# Shaping a minibinder for a DUF6668 family protein

The surface this binder covers is made largely of loops, bordered by short stretches of helix, with prolines and aromatic rings lying among polar and charged side chains. It belongs to a DUF6668 family protein from Streptosporangiaceae, and a 76-residue minibinder meets it with helices 1 and 3. Every structure and outcome here is computed, and no affinity has been measured.

Target sequence: MGWVLIGAHGGAGLTTVAALLNHARPGSAAEFSGSWPTGRRIVLVANSSANGAQAAAQMAANWPLPSSCPALVVVADTPFRAPPLARYRLRAISRLVTAMIAVPYLPAVRNLGIETALQAQTTARTARRLQRRLARVPVDEGQS

Starting binder: NEKFLLKLIDAASEFFEAIQESYENGTPSDKVEKKFEKFKKILAKGEEFAKKYKFDSSIIKEFAKEVKAYYKEFKQ

Here is the predicted structure of the unmutated complex.
Amino acid sequence: MGWVLIGAHGGAGLTTVAALLNHARPGSAAEFSGSWPTGRRIVLVANSSANGAQAAAQMAANWPLPSSCPALVVVADTPFRAPPLARYRLRAISRLVTAMIAVPYLPAVRNLGIETALQAQTTARTARRLQRRLARVPVDEGQS
Amino acid sequence: NEKFLLKLIDAASEFFEAIQESYENGTPSDKVEKKFEKFKKILAKGEEFAKKYKFDSSIIKEFAKEVKAYYKEFKQ
């Protein structure tokens, strides 16, 4: 099973999520490049800020396909609890997406890059957990 | 040299995980303090190693500055 990643906004963490998934299962994830590849499931990516949650909500509410909106991966941008407005928006979105999966704050990615971070055991563990959680998301029947 | 960086990354991750657990459980956790102390011990060893062998430690210092800033914010 493979994934195509679409960012709800700039700076959502697309490259980070792609690297996590490809670390756990090489060749499994690609960033959206302007065409809809067949045979891959769509995954939305947003960060956990109020702005990121708003962008995710807009994309989910205006989802252009007749199927349900795909899974949403929310990438934490701080180690703290998301702001109340972000949490409210994400709760509202949870009914529009097939799954909502959180990636915790990865402290080394900003400073050192995702490839260096993935050499650390905790980052590799996060990559495996993300892959397993996405792999368990039910597939939409007849929608792709 | 890279061993200290990877250990620092793991220690920071455990520290941030402890912060998240304190929010989820609704009570402050001594675990946050313990994880930050572990981070500081590894940092001190890494800085000592970099000084001894004259490695550039600017990346480690910038990473540590971010982690320490989050600890300061947690204590507020």

The covered surface includes the target's Asp77 to Arg81 and parts of the stretch from Tyr105 to Arg125. Below, residues numbered 77 or higher are always the target's, and lower numbers are the binder's. Each mutant is built on the best design so far and compared with it.

## Mutant 1

What does D10L+Y70F do, with one edit in each contacting helix?

Prediction: The modelled interaction gets much weaker, and the mutant cannot be placed reliably on the target. Asp10 had hydrogen bonded to the backbone of target Gln121 and Thr122 and to the Thr122 side chain, which a leucine side chain cannot do. Tyr70, lying against Pro79, Phe80 and Tyr105, loses only its hydroxyl. The aspartate is a plausible suspect, but the two edits are not separated.

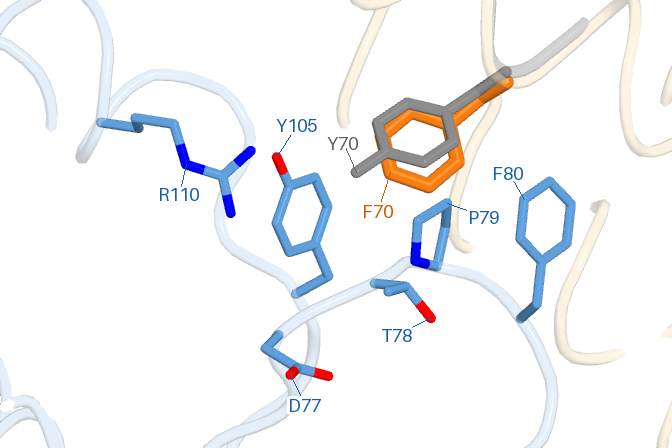
Y70F, laid onto the earlier design's pose near Pro79, Phe80 and Tyr105, with the old side chain gray, the new one orange and target residues blue. Each close-up shows one of several predicted models, with close polar atoms joined by dashes; the text goes by what most predictions agree on, which may be fewer bonds.

## Mutant 2

Can aliphatic side chains replace two rings, as in Y23V+F63L?

Prediction: The pair is computed to be strongly unfavorable. Tyr23, in helix 1, covered target Phe80 and Arg81. Valine keeps Arg81, adding a backbone hydrogen bond, but loses Phe80. In helix 3, Phe63 rested on Pro107 and Ala108, whereas leucine only grazes Pro107 and Asn111. Both edits shrink the contact surface, and either could be responsible.

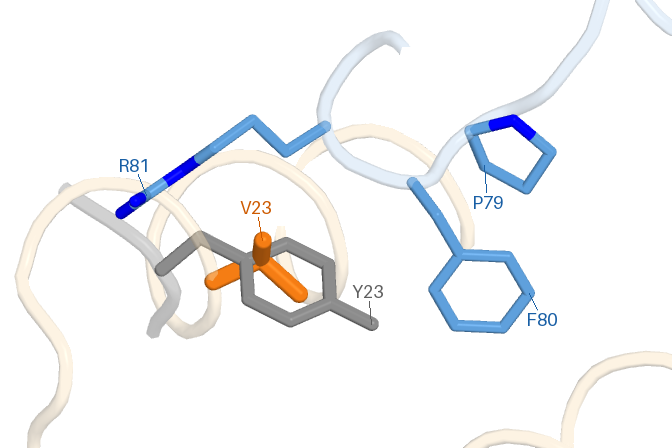
Y23V beside target Pro79, Phe80 and Arg81.

## Mutant 3

How does Y70T+E73R fare in helix 3?

Prediction: This mutant is predicted to bind more weakly. Threonine still meets target Pro79 and Phe80 but no longer reaches Tyr105, while Arg73 touches Phe80 just as the glutamate did. The shorter reach at 70 may be the cause, although the charge reversal comes with it.

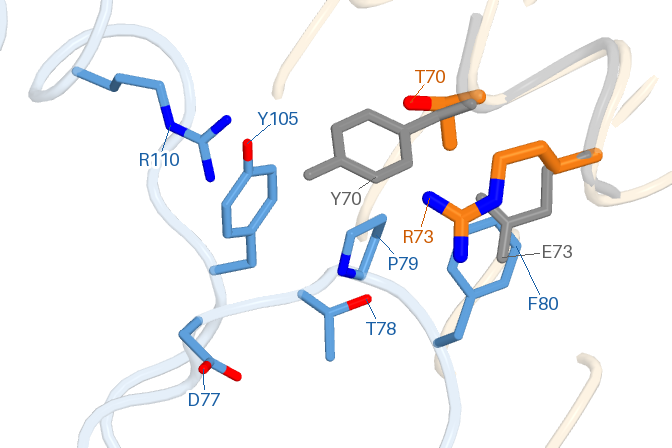
Y70T+E73R near target Pro79, Phe80 and Tyr105.

## Mutant 4

What about L6M in helix 1 with E62I in helix 3?

Prediction: L6M+E62I is computed to be highly unfavorable. Methionine keeps leucine's partners, target Gln119 and Ala120, and isoleucine sits more closely against Asn111 than Glu62 did. Elsewhere, binder Ala12 loses Pro107, Tyr70 loses Tyr105, and Gln20 loses its hydrogen bond to the Pro79 backbone, while other contacts form. The binder may have shifted, but the local contacts do not explain so large a drop.

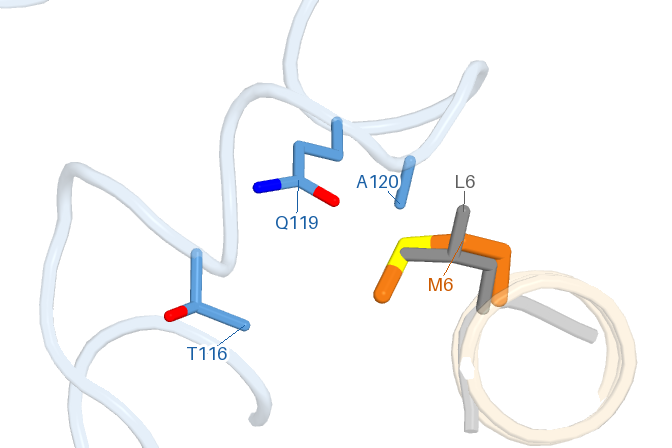
L6M beside target Thr116, Gln119 and Ala120.

## Mutant 5

Does Y70M, alone in helix 3, change anything?

Prediction: The modelled interaction gets weaker. Methionine reaches the same target residues as tyrosine, Pro79, Phe80 and Tyr105, though the bond from binder Gln20 to the Pro79 backbone disappears. Touching the same neighbors is evidently not enough. A flexible, nonpolar chain may be a poor substitute for a flat ring with a polar tip.

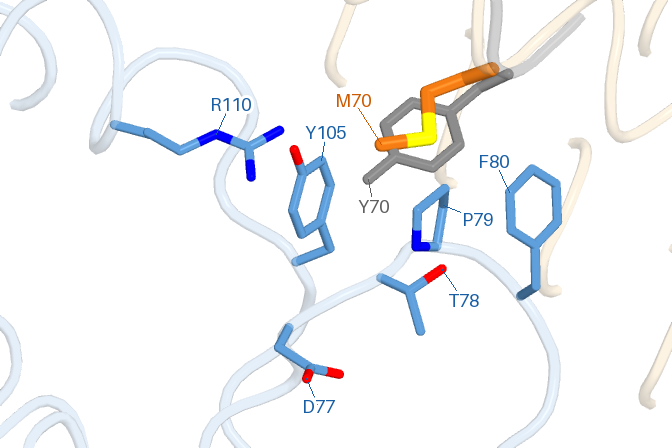
Y70M among target Pro79, Phe80 and Tyr105.

## Mutant 6

What happens when E2R+I59K puts a positive charge in each contacting helix?

Prediction: The mutant is predicted to bind more tightly and becomes the best design so far. Glu2 had no steady partner, but arginine hydrogen bonds to target Gln119. Ile59 only brushed Leu112, and lysine now lies against it, presumably using its hydrocarbon stem. Binder Phe74 also gains contact with Phe80. Longer reach may help at both sites, but neither edit can claim the gain alone. Both are carried forward.

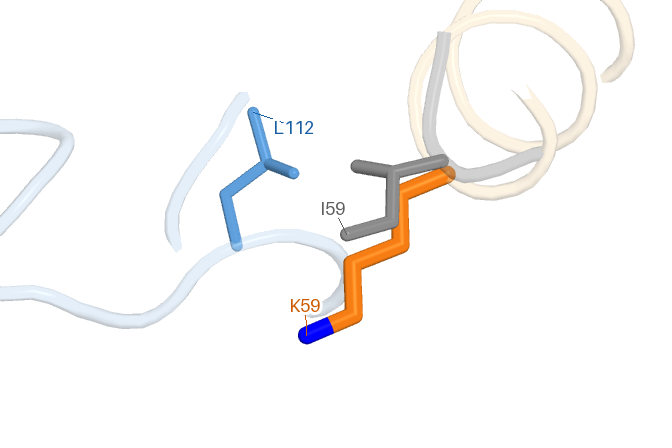
I59K beside target Leu112.

## Mutant 7

How much can a swap of isomers, I9L in helix 1, matter?

Prediction: The modelled interaction becomes far weaker. Ile9 fitted against target Ala108, Leu112 and Ala120. Leucine gives up Ala120 and turns toward Pro107 and Asn111, while binder Ala12, Ile19 and Lys59 lose their contacts with Pro107, Phe80 and Leu112, respectively. Moving the branch one carbon outward seems to disturb how the whole binder sits.

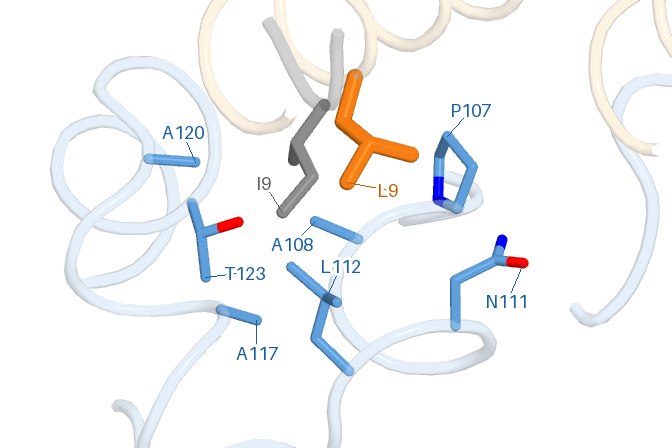
I9L among target Pro107, Ala108, Asn111, Leu112 and Ala120.

## Mutant 8

What comes of E14Y, partway along helix 1?

Prediction: This edit is computed to be favorable. Glu14 made no lasting contact, whereas tyrosine rests against target Thr122, already a partner of binder Asp10 and Ser13. The ring probably covers more of the threonine while leaving the existing hydrogen bonds intact. Tyr14 joins Arg2 and Lys59 in the best design so far.

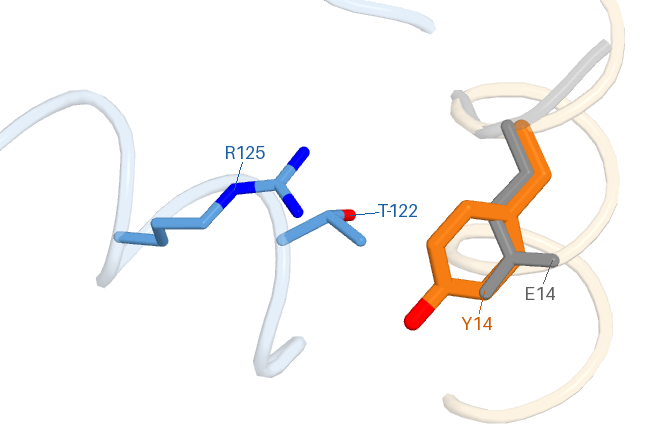
E14Y near target Thr122 and Arg125.

## Mutant 9

What if helix 3 gives up two acids through E62A+E73R?

Prediction: The modelled interaction is essentially unchanged, so the edits are not kept. Position 62 skims target Asn111 either way, and position 73 stays against Phe80. Neither charge appears essential, which points to Y70T as the likelier problem in mutant 3.

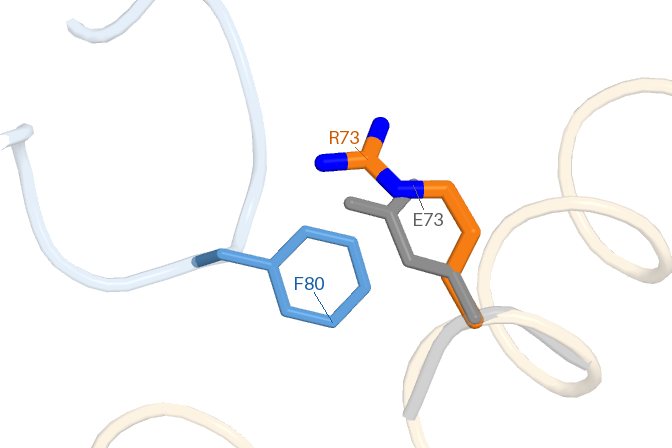
E73R beside target Phe80.

## Mutant 10

How does F16L+Y70R do, removing a ring from each contacting helix?

Prediction: Binding is predicted to stay about level. Leu16 keeps the phenylalanine's contacts with target Pro79, Tyr105 and Pro107. Arg70 loses Phe80 and sits near the like charge of Arg110, but it hydrogen bonds to Tyr105 and the Asp77 backbone. Those bonds, which methionine could not offer, may offset the costs. Neither edit is retained.

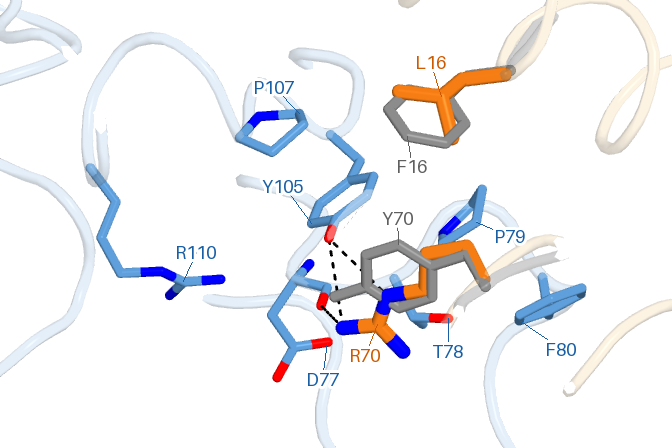
F16L+Y70R near target Asp77, Pro79, Tyr105, Pro107 and Arg110.

## Mutant 11

What does R2Q+F74V do at the two ends of the binder?

Prediction: There is little change in the modelled interaction. Glutamine preserves the hydrogen bond to target Gln119, and valine still touches Phe80. This suggests that position 2 can do its job without a positive charge, and position 74 without a ring. Arg2 and Phe74 stay.

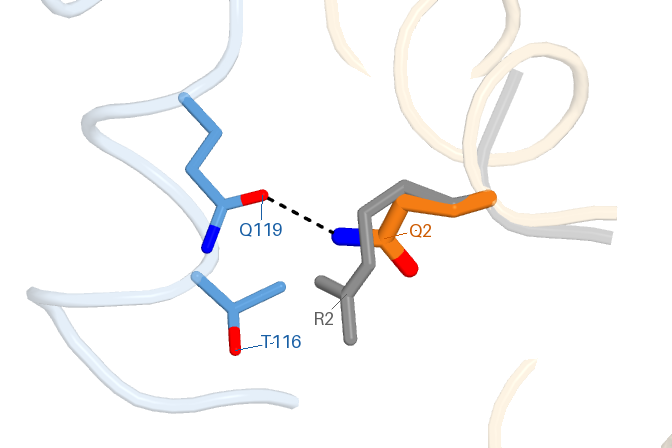
R2Q near target Thr116 and Gln119.

## Mutant 12

What about a small polar residue in helix 1, with I9S?

Prediction: I9S is predicted to bind more weakly. In the best design so far, Ile9 spans target Ala108 and Ala120, but serine reaches only Ala108. Binder Lys59, Phe63 and Phe74 also lose contacts. Leucine and serine both abandon Ala120, so bridging the two alanines may be isoleucine's particular value.

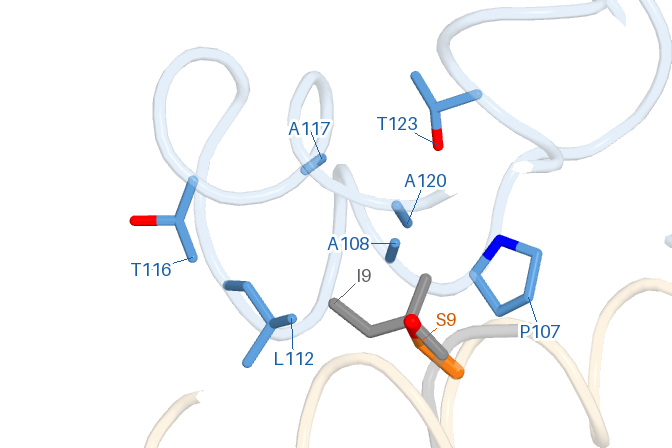
I9S near target Ala108, Leu112 and Ala120.

## Mutant 13

Does shortening an acid in helix 3, E66D, make a difference?

Prediction: The edit is computed to be roughly neutral and is not adopted. Glu66 forms a salt bridge with target Arg110 and a hydrogen bond with Tyr105. Aspartate keeps the bridge and bonds to Asn111 instead of Tyr105. Either length seems able to deliver the charge.

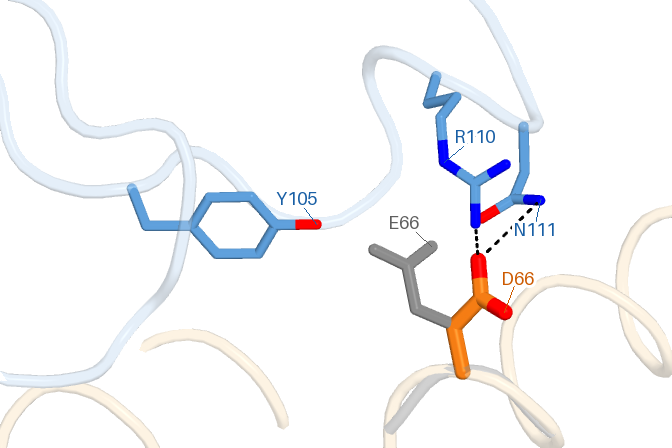
E66D among target Tyr105, Arg110 and Asn111.

## Mutant 14

And what does a large ring do there, with E66W?

Prediction: The modelled interaction gets much weaker. Tryptophan lies against target Tyr105 and Asn111 but forfeits both the hydrogen bond and the Arg110 salt bridge. Binder Gln20, Lys59 and Phe74 lose contacts too. Set beside aspartate, this suggests that the site wants a negative charge, though the ring's bulk may also hurt.

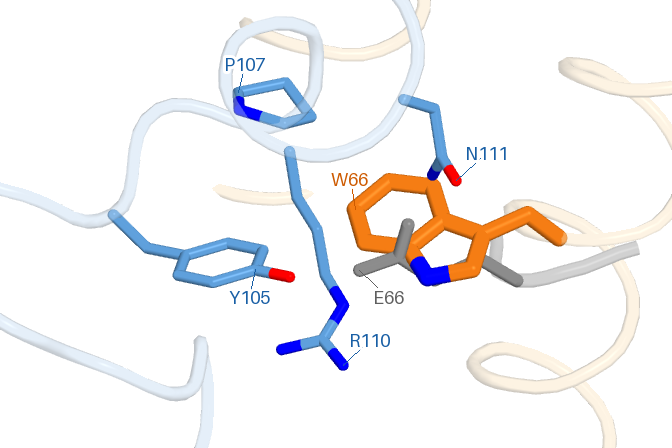
E66W near target Tyr105, Pro107, Arg110 and Asn111.

## Mutant 15

How does D10Q+E66R fare, replacing an acid in each contacting helix?

Prediction: The pair is computed to be very unfavorable, and no dependable bound arrangement emerges. Glutamine is neutral and longer, so it may not reproduce Asp10's bonds to target Gln121 and Thr122. Arg66 would put a positive charge where Glu66 paired with Arg110. Both mutants that alter Asp10 lose a reliable placement, but each carries a second edit.

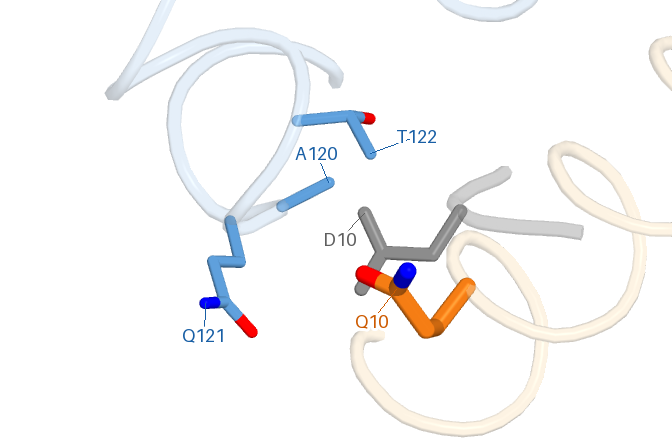
D10Q near target Ala120, Gln121 and Thr122.

## Mutant 16

What follows when F16S removes a ring from helix 1?

Prediction: Predicted binding is about the same. Phe16 lay against target Pro79, Tyr105 and Pro107, and serine only just reaches the first two. Binder Ile19 gains Pro79, Phe63 gains Leu112 and Glu66 bonds to Asn111, but other contacts vanish, so the tolerance is not fully explained. Phe16 stays, though it seems less important than its contacts imply.

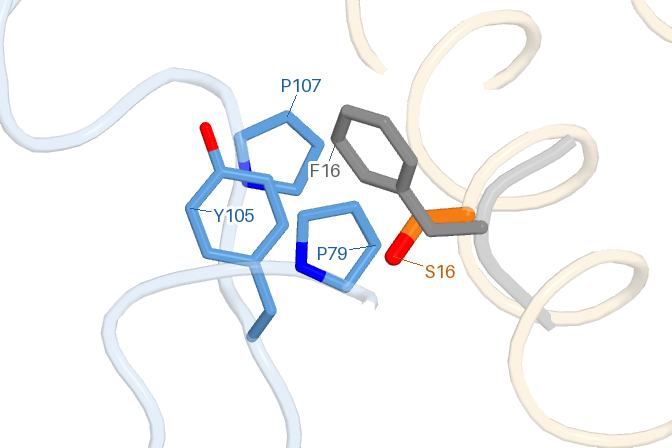
F16S beside target Pro79, Tyr105 and Pro107.

## Mutant 17

What does E62S do on its own in helix 3?

Prediction: The modelled interaction holds steady, and Glu62 remains. Serine turns a glancing contact with target Asn111 into a hydrogen bond. Such a bond may simply replace one with water, leaving little net gain.

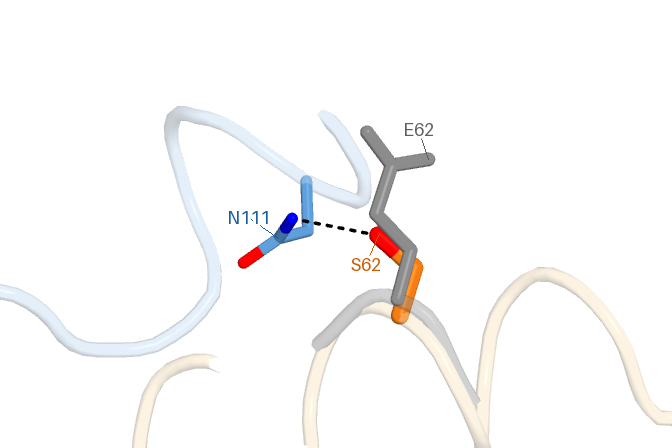
E62S beside target Asn111.

## Mutant 18

How about E62D+E73R, again in helix 3?

Prediction: This pair is computed to make no real difference and is left behind. Aspartate is as marginal to target Asn111 as glutamate was, and Arg73 keeps Phe80. Binder Gln20 loses its bond to Pro79, a loss seen in both neutral and weaker mutants, so that bond is a poor guide to the outcome.

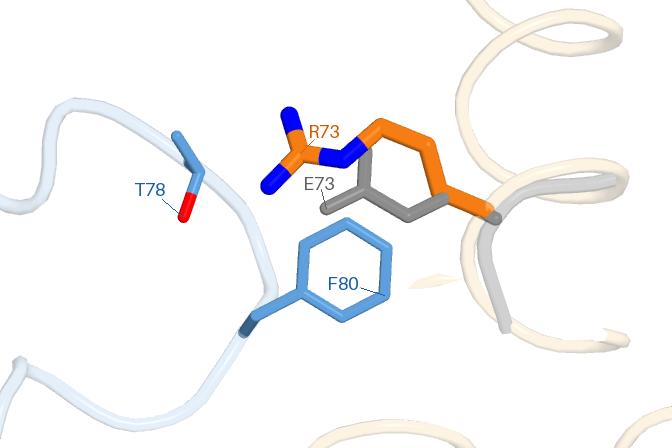
E73R near target Thr78 and Phe80.

## Mutant 19

What does S13M+E73A do, enlarging a residue in helix 1 and trimming one in helix 3?

Prediction: The mutant is predicted to bind about as tightly as before, and neither edit is kept. Methionine gives up serine's hydrogen bond to target Thr122, still touches Thr122 and Pro107, and adds Pro104, possibly an even trade. Alanine remains in contact with Phe80.

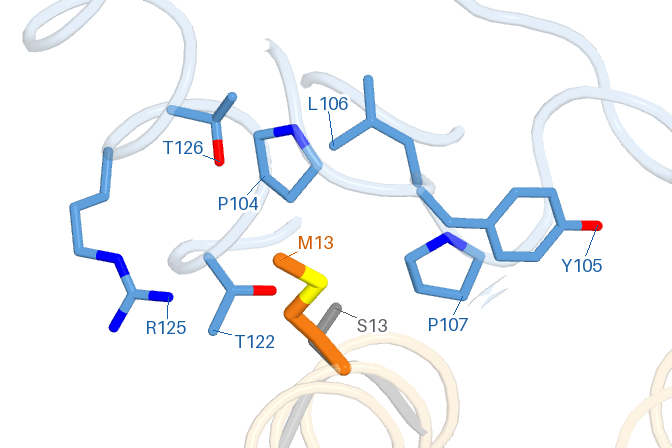
S13M among target Pro104, Pro107 and Thr122.

## What this target wants from a binder

The best design overall is mutant 8, carrying E2R+E14Y+I59K. It has a confidently modelled interface and is predicted to bind more tightly than the starting design.

Final binder: NRKFLLKLIDAASYFFEAIQESYENGTPSDKVEKKFEKFKKILAKGEEFAKKYKFDSSKIKEFAKEVKAYYKEFKQ

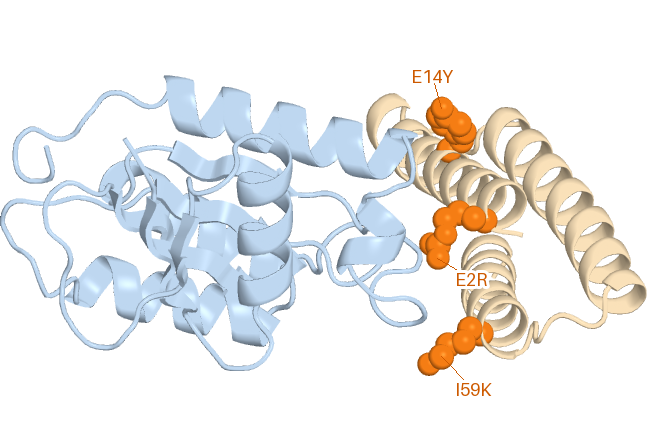
The final complex, with the target pale blue, the binder pale orange and the side chains that differ from the start as orange spheres.

On helix 1, the predictions favor isoleucine at 9, bridging target Ala108 and Ala120, and tyrosine at 14 against Thr122. They also favor keeping Asp10 bonded to Gln121 and Thr122, although it was never changed alone. Binder Glu17 pairs with Arg125 in the final model, but its contribution is untested.

On helix 3, they favor an acid at 66 facing target Arg110. Position 70 seems to need a long side chain with a polar end: tyrosine, or arginine when paired with F16L. A hydrogen-bonding residue at 2 and lysine at 59, reaching Gln119 and Leu112, are favored as a pair. Leu6, Tyr23 and Phe63 are worth preserving, on the less certain evidence of double mutants.

Positions 13, 16, 62, 73 and 74 accept several substitutions without predicted gain, though isoleucine at 62 was part of a much weaker mutant. The predictions argue most directly against reshaping or shrinking Ile9, replacing the acid at 66 with a bulky ring, and putting methionine at 70.